Designing a minibinder for a NIPSNAP protein from Halobacteria

The target is a NIPSNAP protein from Halobacteria.

Target sequence: MTTHERYVYEVTYDVVDPHREEYETWLPETTEQWILTPTVAGFSSEQSVTDESPEMRLRLEFETLADWLVFVESDPFTHRLEQLQDMTDTLTTHLWKPTAISLNPTADGGVSMAAHTSGVHDD

Starting binder: SLFFASKEELDEIFKEALEELLESGDREMARKIISVYEDYKRQGRVKASISEYVDRVREELNQ

Predicted starting complex, target first:
Amino acid sequence: MTTHERYVYEVTYDVVDPHREEYETWLPETTEQWILTPTVAGFSSEQSVTDESPEMRLRLEFETLADWLVFVESDPFTHRLEQLQDMTDTLTTHLWKPTAISLNPTADGGVSMAAHTSGVHDD
Amino acid sequence: SLFFASKEELDEIFKEALEELLESGDREMARKIISVYEDYKRQGRVKASISEYVDRVREELNQ
């Protein structure tokens, strides 16, 4: 596996209206905490363009499966996930394994690719 | 969250994680993951079908 291919932990949910203000505080605070965590290689949050469920998607990126295991066992993750569960409906998680777009730098700075398929379902 | 994976799926995840770490030579993280796996075994959170493999990796890391 190359260092450019990452595992993605996807968290999706609908925010319940009575907790909307609390959630709007939670998201930036959680973002700051998680992006500073050594095992987390990347983070993004996305909102649905339509009013369809799920409303929100969080994507955490990990260089290795071990990084994900350490993170999901940690107090920073478990504490924040418990808060999120209290503010949301339809909370679902899914761990994605890279399907092998392999990004290898070449001597001239190019990139080569290879393809495989794989997935880990976690809900 | 690990709460959402079956015990069999967790065994496979731990095995894959250790294989990746041995390939990359990250011995310190491999020891950490073994420790986490042993905790999961004590808590009954894994099937423990890969215990022999994990023991072999632990022995290799002690060299």

All structures and outcomes here are computed predictions, and none has been tested by experiment.

1. Is Phe4→His/Ile13→Met favourable or unfavourable for binding? The binder's Phe4, in its opening loop, rests on target Thr93, while Ile13, in its first helix, lies against target Leu65, Trp68 and Leu69. The prediction is unfavourable, so the starting binder remains the current lead. His4 only grazes target Asp123 and Met13 loses target Leu69, suggesting poorer hydrophobic packing.

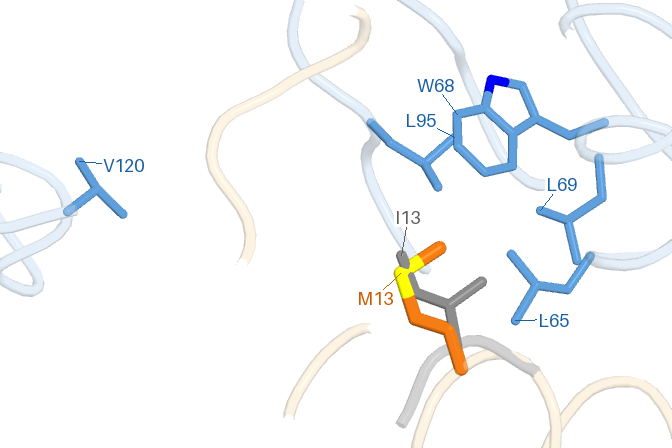
Ile13→Met near target Leu65, Trp68 and Leu69, with the old side chain gray, the new one orange and target residues blue. Dashes in these pictures mark polar contacts in a single prediction; the description keeps to bonds found in a majority of the models.

2. Should we expect Ser1→Phe/Ile33→Phe to leave binding intact, or change it? Ser1 brushes target Leu81 and Thr93; Ile33, in the second helix, sits against target Ala66 and Leu69. Expect a large change for the worse. No reliable binding arrangement emerges, perhaps because a rigid ring fits poorly in place of Ile33.

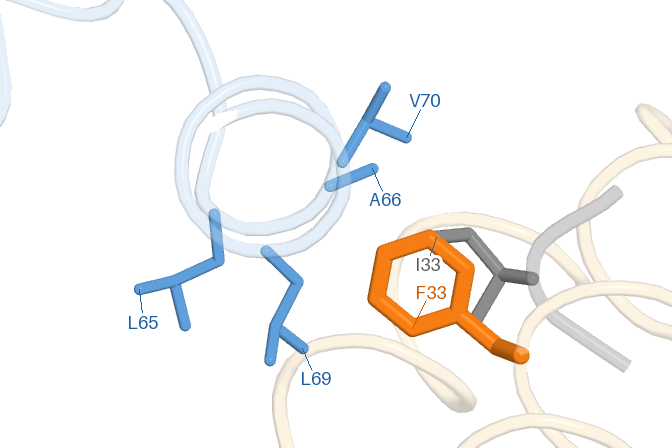
Ile33→Phe near target Ala66, Leu69 and Val70.

3. Is the Lys32→Arg/Tyr40→Trp variant predicted to be the better binder? In the second helix, Lys32 touches target Val70 and Tyr40 hydrogen-bonds to target Glu73. Yes, it is predicted better and becomes the current lead. Both interactions persist, and Trp40 also reaches target Val72. The larger ring plausibly buries more surface, though neither substitution is tested alone.

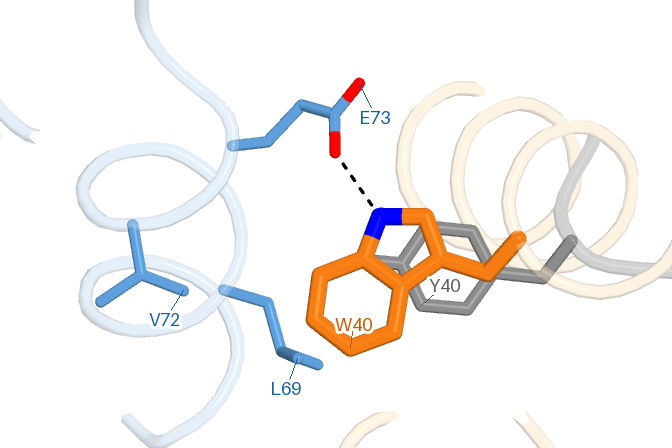
Tyr40→Trp near target Leu69, Val72 and Glu73.

4. Is Leu2→Ala/Glu16→Tyr/Glu20→Val favourable or unfavourable? Leu2 now only skims the target. In the first helix, Glu16 touches target Leu65 and forms a salt bridge with target Lys97, while Glu20 hydrogen-bonds to the target's Tyr7 and Leu65 backbone. The prediction is strongly unfavourable, with no dependable placement. Removing both carboxylates probably costs the polar interactions that orient this helix.

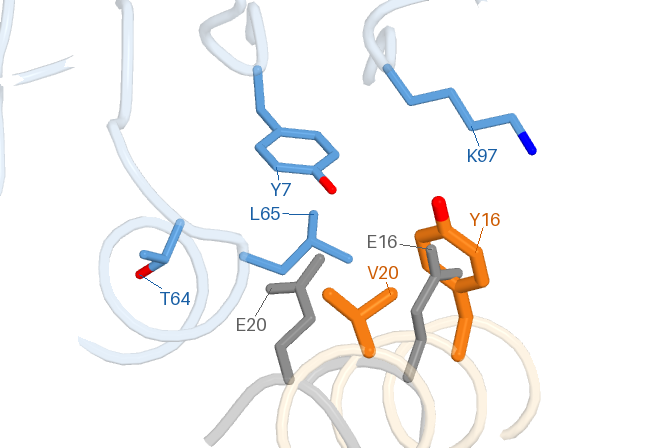
Glu16→Tyr/Glu20→Val near target Tyr7, Leu65 and Lys97.

5. Should we expect Phe14→Ala/Glu16→Asp to preserve binding or alter it? Phe14, in the first helix, covers target Leu69, and Glu16 pairs with target Lys97. Expect it to worsen. Ala14 makes no lasting contact, and Asp16 keeps the charge but loses the salt bridge. Both side chains appear too short.

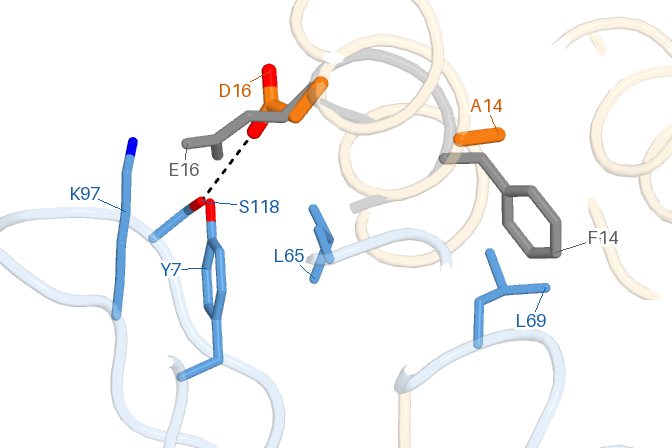
Phe14→Ala/Glu16→Asp near target Leu65, Leu69 and Lys97.

6. Is Phe4→His/Ile13→Thr/Ile33→Val predicted to bind better? Phe4 lies along target Leu91, Thr92 and Thr93, Ile13 meets target Trp68 and Leu69, and Ile33 meets target Ala66 and Leu69. No, it is predicted far worse, and its position is uncertain. All three substitutions reduce hydrophobic surface, a likely cause.

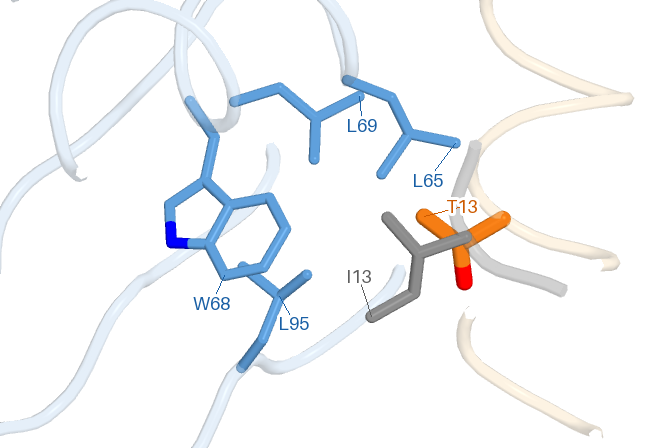
Ile13→Thr near target Leu65, Trp68 and Leu69.

7. Does Ser1→Glu/Ala17→Gly/Glu20→Asp favour or disfavour binding? Ser1 has no stable contact, Ala17 in the first helix touches target Leu65, and Glu20 bonds to that residue's backbone and to target Tyr7. It strongly disfavours predicted binding, leaving no trustworthy arrangement. Glycine may loosen the helix, and aspartate may fall short of glutamate's partners.

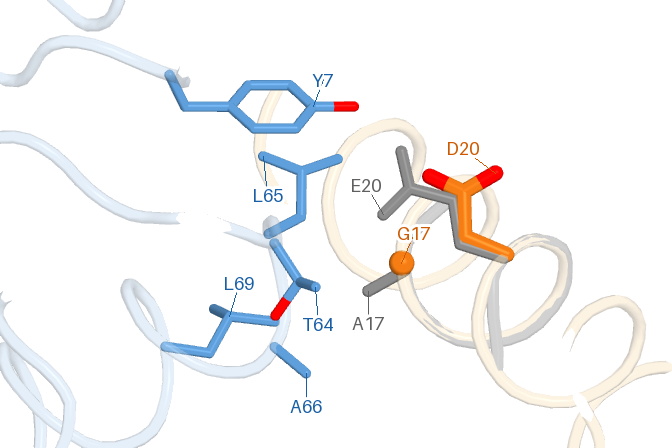
Ala17→Gly/Glu20→Asp near target Tyr7 and Leu65, with the variant overlaid on the earlier design's pose.

8. Should binding stay intact with Ala17→Ser/Ile33→Leu, or change? Ala17 rests on target Leu65, and Ile33 on target Ala66 and Leu69. It is predicted to become much worse, and the binder cannot be placed with confidence. These modest substitutions may put a hydroxyl or a differently branched chain where a close nonpolar fit is needed.

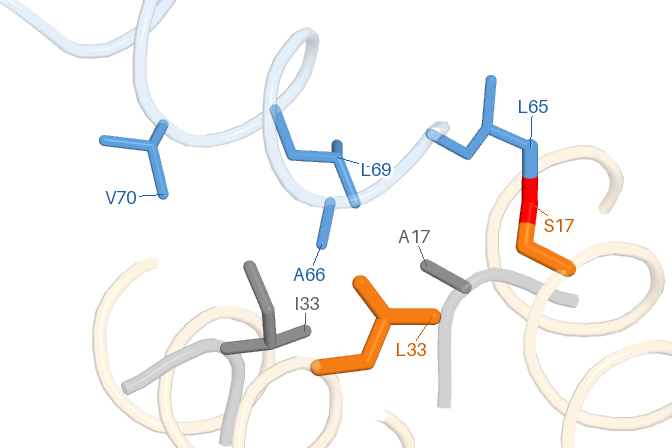
Ala17→Ser/Ile33→Leu near target Leu65, Ala66 and Leu69.

9. Is Phe14→Trp/Ala17→Trp/Trp40→Asn predicted to make a better binder? Phe14 contacts target Leu69, Ala17 target Leu65, and Trp40 target Val72 and Glu73. No, it is predicted far worse, without a reliable complex. Two bulky rings could crowd the first helix's contact face, while asparagine offers much less packing surface at position 40.

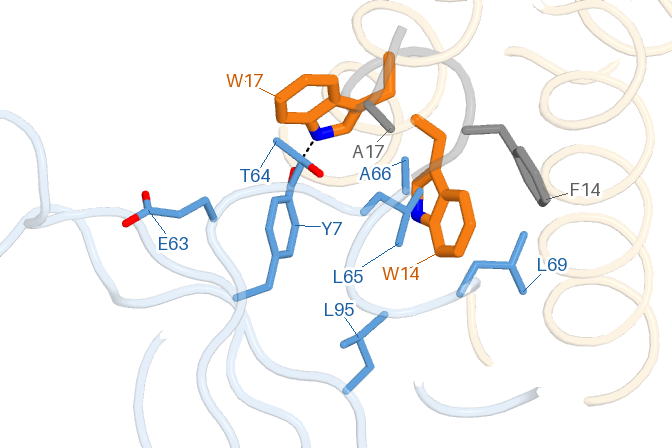
Phe14→Trp/Ala17→Trp near target Leu65, Ala66 and Leu69.

10. Is Phe3→Leu/Glu16→Ile/Glu20→Ile favourable or unfavourable? Phe3, in the opening loop, grazes target Thr93, and the glutamates engage target Lys97, Tyr7 and Leu65. The prediction is very unfavourable, and the binding geometry is unresolved. Isoleucine side chains form neither salt bridges nor hydrogen bonds, so the cause may resemble that in step 4.

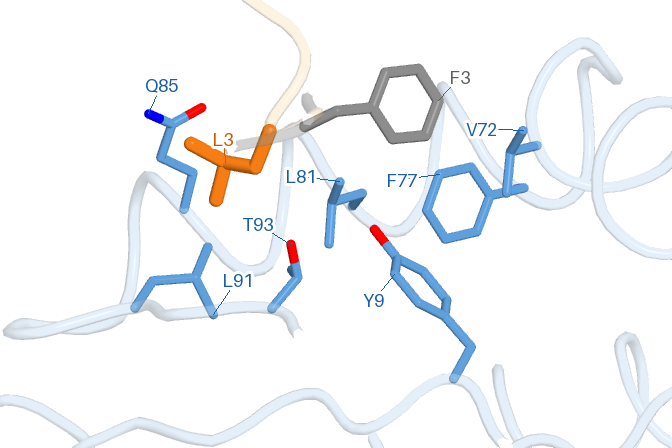
Phe3→Leu near target Tyr9, Leu81 and Thr93.

11. Should we expect Leu2→Phe/Glu16→Tyr/Arg32→Tyr to leave binding as it is? Leu2 skims target Tyr9, Phe77 and Thr93, Glu16 pairs with target Lys97, and Arg32 touches target Val70. Expect a change for the worse. Phe2 settles against target Phe77 and Leu81, and Tyr32 keeps target Val70, but the lost salt bridge may outweigh the added packing.

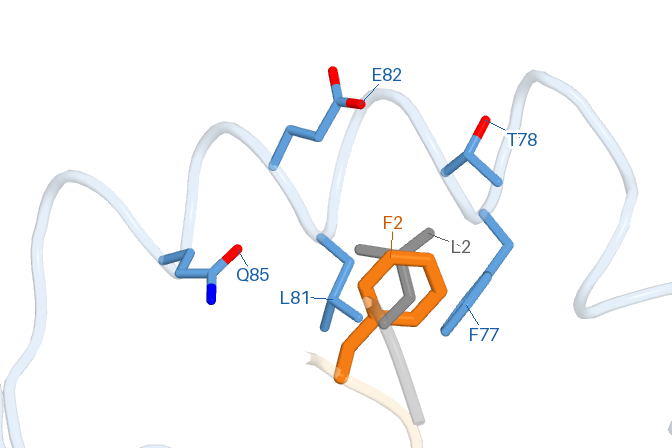
Leu2→Phe near target Phe77 and Leu81.

12. Is the Glu16→Trp/Trp40→Ala variant predicted to bind better? Glu16 meets target Leu65 and Lys97, while Trp40 covers target Val72 and Glu73. No, it is predicted much worse. Trp16 retains target Leu65 without the salt bridge, and Ala40 hardly reaches target Glu73. Both helices probably lose some grip.

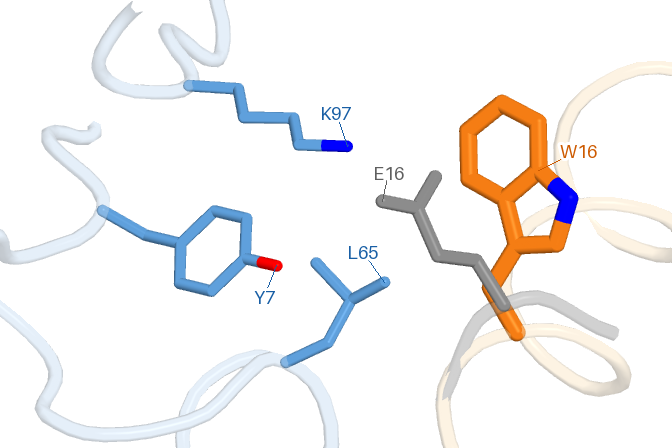
Glu16→Trp near target Tyr7, Leu65 and Lys97.

13. Does Phe4→Leu/Glu20→Gln help or hinder binding? Phe4 lies along target Leu91 to Thr93, and Glu20 bonds to the target's Tyr7 and Leu65 backbone. It is predicted to hinder it. Leu4 loses target Leu91, while Gln20 keeps the bond to target Tyr7 but loses the backbone bond. An amide may be unable to replace both accepting oxygens of a carboxylate.

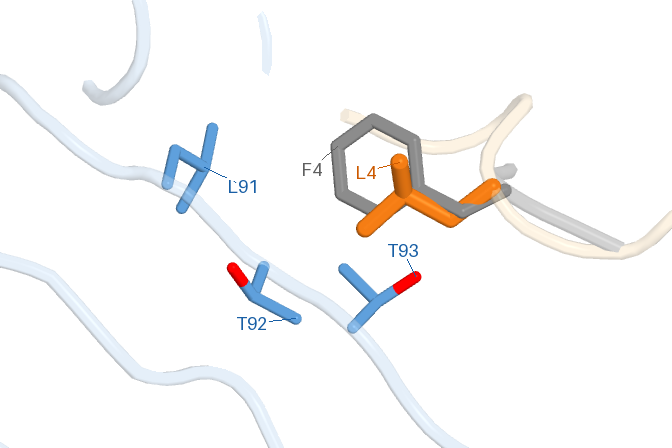
Phe4→Leu near target Leu91, Thr92 and Thr93.

14. Should we expect Phe3→Ser/Ser6→Asn/Arg32→Lys to maintain binding or shift it? Phe3 brushes target Thr93, loop residue Ser6 has no steady partner, and Arg32 touches target Val70. Expect a shift for the worse. Lys32 keeps that contact and Ser3 gains a backbone hydrogen bond to target Thr93, although binder Phe4 stops packing there. These contacts do not clearly explain the decline.

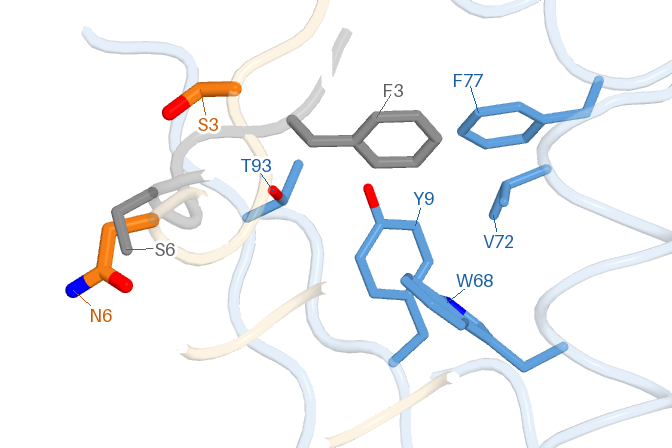
Phe3→Ser/Ser6→Asn near target Tyr9, Trp68 and Thr93.

15. Is Ile13→Asp/Ile33→Met/Trp40→Lys predicted to be the better binder? The isoleucines together cover target Ala66, Trp68 and Leu69, and Trp40 covers target Val72 and Glu73. No, it is predicted far worse. The binder sits differently: Asp13 engages target Tyr7 and Lys97, Met33 meets target Leu65 and Leu69, and Lys40 has no lasting contact. The new polar interactions apparently cannot replace the original hydrophobic fit.

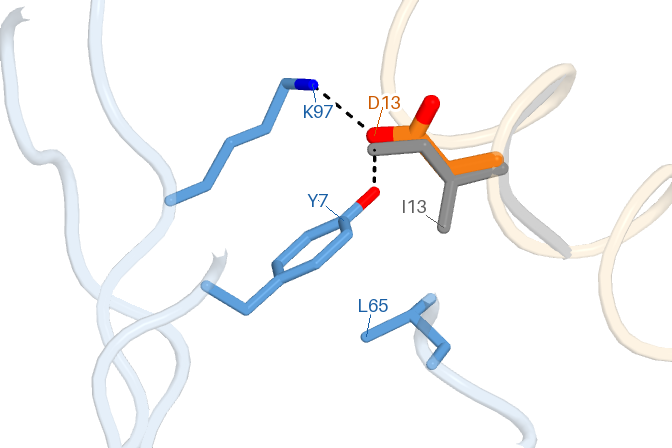
Ile13→Asp near target Tyr7, Leu65 and Lys97, with the earlier binder overlaid on the variant's pose.

16. Is Phe4→Lys/Phe14→Ile favourable or unfavourable? Phe4 rests along target Leu91 to Thr93, and Phe14 on target Leu69. The prediction is unfavourable. The binder shifts, Lys4 finds no stable partner, and Ile14 only grazes target Leu69. Reduced nonpolar packing at these positions is a likely reason.

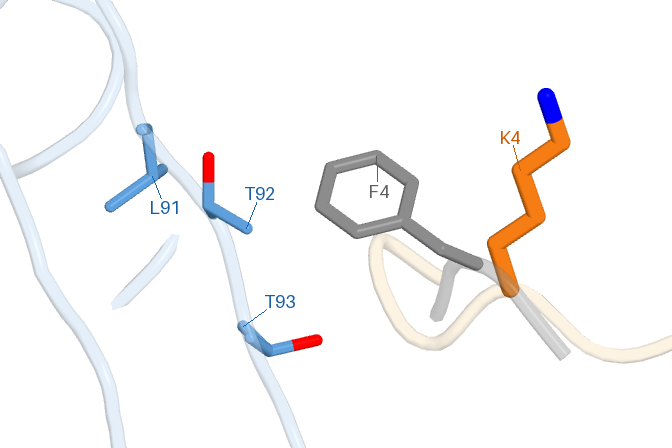
Phe4→Lys near target Leu91, Thr92 and Thr93.

17. Should we expect Glu20→Asn/Val36→Ala to leave binding intact, or change it? Glu20 bonds to target Tyr7 and Leu65; Val36, in the second helix, touches target Glu73. Expect it to worsen greatly. The binder shifts, and Ala36 keeps its contact while Asn20 holds none steadily, which points to the missing hydrogen bonds as a probable cause.

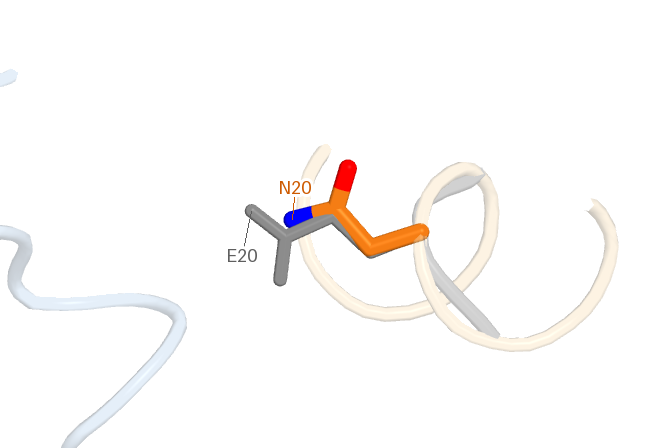
Glu20→Asn, with the earlier binder overlaid on the variant's pose and no target residue near enough to draw.

18. Is the Phe4→Leu/Lys7→Pro/Val36→Ile variant predicted to bind better? Phe4 lies along target Leu91 to Thr93, Lys7 at the start of the first helix has no steady contact, and Val36 touches target Glu73. Yes, it is predicted better and becomes the current lead. Leu4 moves onto target Trp68 and Val72, binder Phe3 gains a backbone hydrogen bond to target Thr93, and Ile36 adds target Val70, although binder Trp40 loses its hydrogen bond. Pro7 has no lasting contact but may steady the start of the helix. Fuller packing plausibly helps, but the credit belongs to the combination, since Leu4 also appears in the poorer variant of step 13.

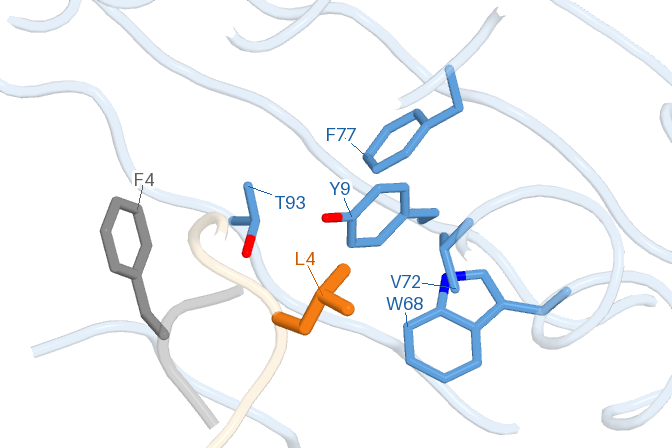
Phe4→Leu near target Trp68 and Val72, with the earlier binder overlaid on the variant's pose.

19. Is Phe3→Tyr/Ile13→Leu/Glu16→Tyr favourable or unfavourable? Phe3 now nestles against target Leu81, Gln85 and Leu91, with backbone bonds to target Tyr9 and Thr93. Ile13 contacts target Leu65, Trp68, Leu69 and Val120, and Glu16 pairs with target Lys97. The prediction is strongly unfavourable. Tyr3 disengages, Leu13 trades target Leu69 for target Leu95, and Tyr16 hydrogen-bonds to target Tyr7 and Lys97. Those bonds seem insufficient to offset the lost loop contacts and salt bridge.

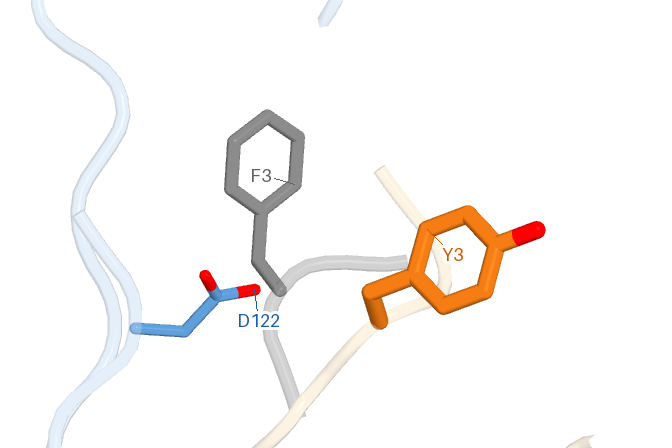
Phe3→Tyr near target Asp122, with the earlier binder overlaid on the variant's pose.

The best design overall comes from step 18 and carries Phe4→Leu/Lys7→Pro/Lys32→Arg/Val36→Ile/Tyr40→Trp. It is predicted to be a far better binder than the starting design, with a confidently modelled interface.

Final binder: SLFLASPEELDEIFKEALEELLESGDREMARRIISIYEDWKRQGRVKASISEYVDRVREELNQ

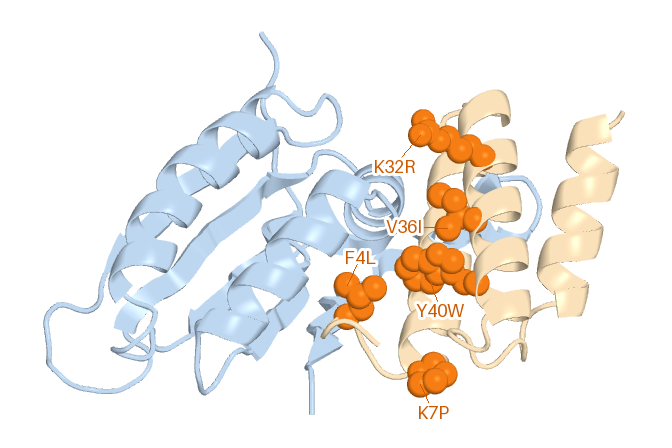
The whole final complex, with the target pale blue, the binder pale orange and the side chains that differ from the start as orange spheres.

The predictions favour a close hydrophobic fit around the target's Leu65, Ala66, Trp68 and Leu69. The binder supplies it with isoleucines at 13 and 33, phenylalanine at 14 and a small alanine at 17. Beside this patch, they favour glutamate at binder position 16 to reach target Lys97, and at 20 to bond with the target's Tyr7 and Leu65 backbone. Binder Arg32, Ile36 and Trp40 offer large packing surfaces around target Val70 and Glu73. In the opening loop, nonpolar Phe3 lies against target Leu81 and Leu91, and Leu4 against target Trp68 and Val72.

Because every step combines substitutions, each single-position preference is an inference. Taken together, the predictions argue against shortening or neutralising the binder's two interface glutamates, reshaping its residues 13, 14, 17 and 33 even conservatively, or giving up the aromatic ring at its position 40.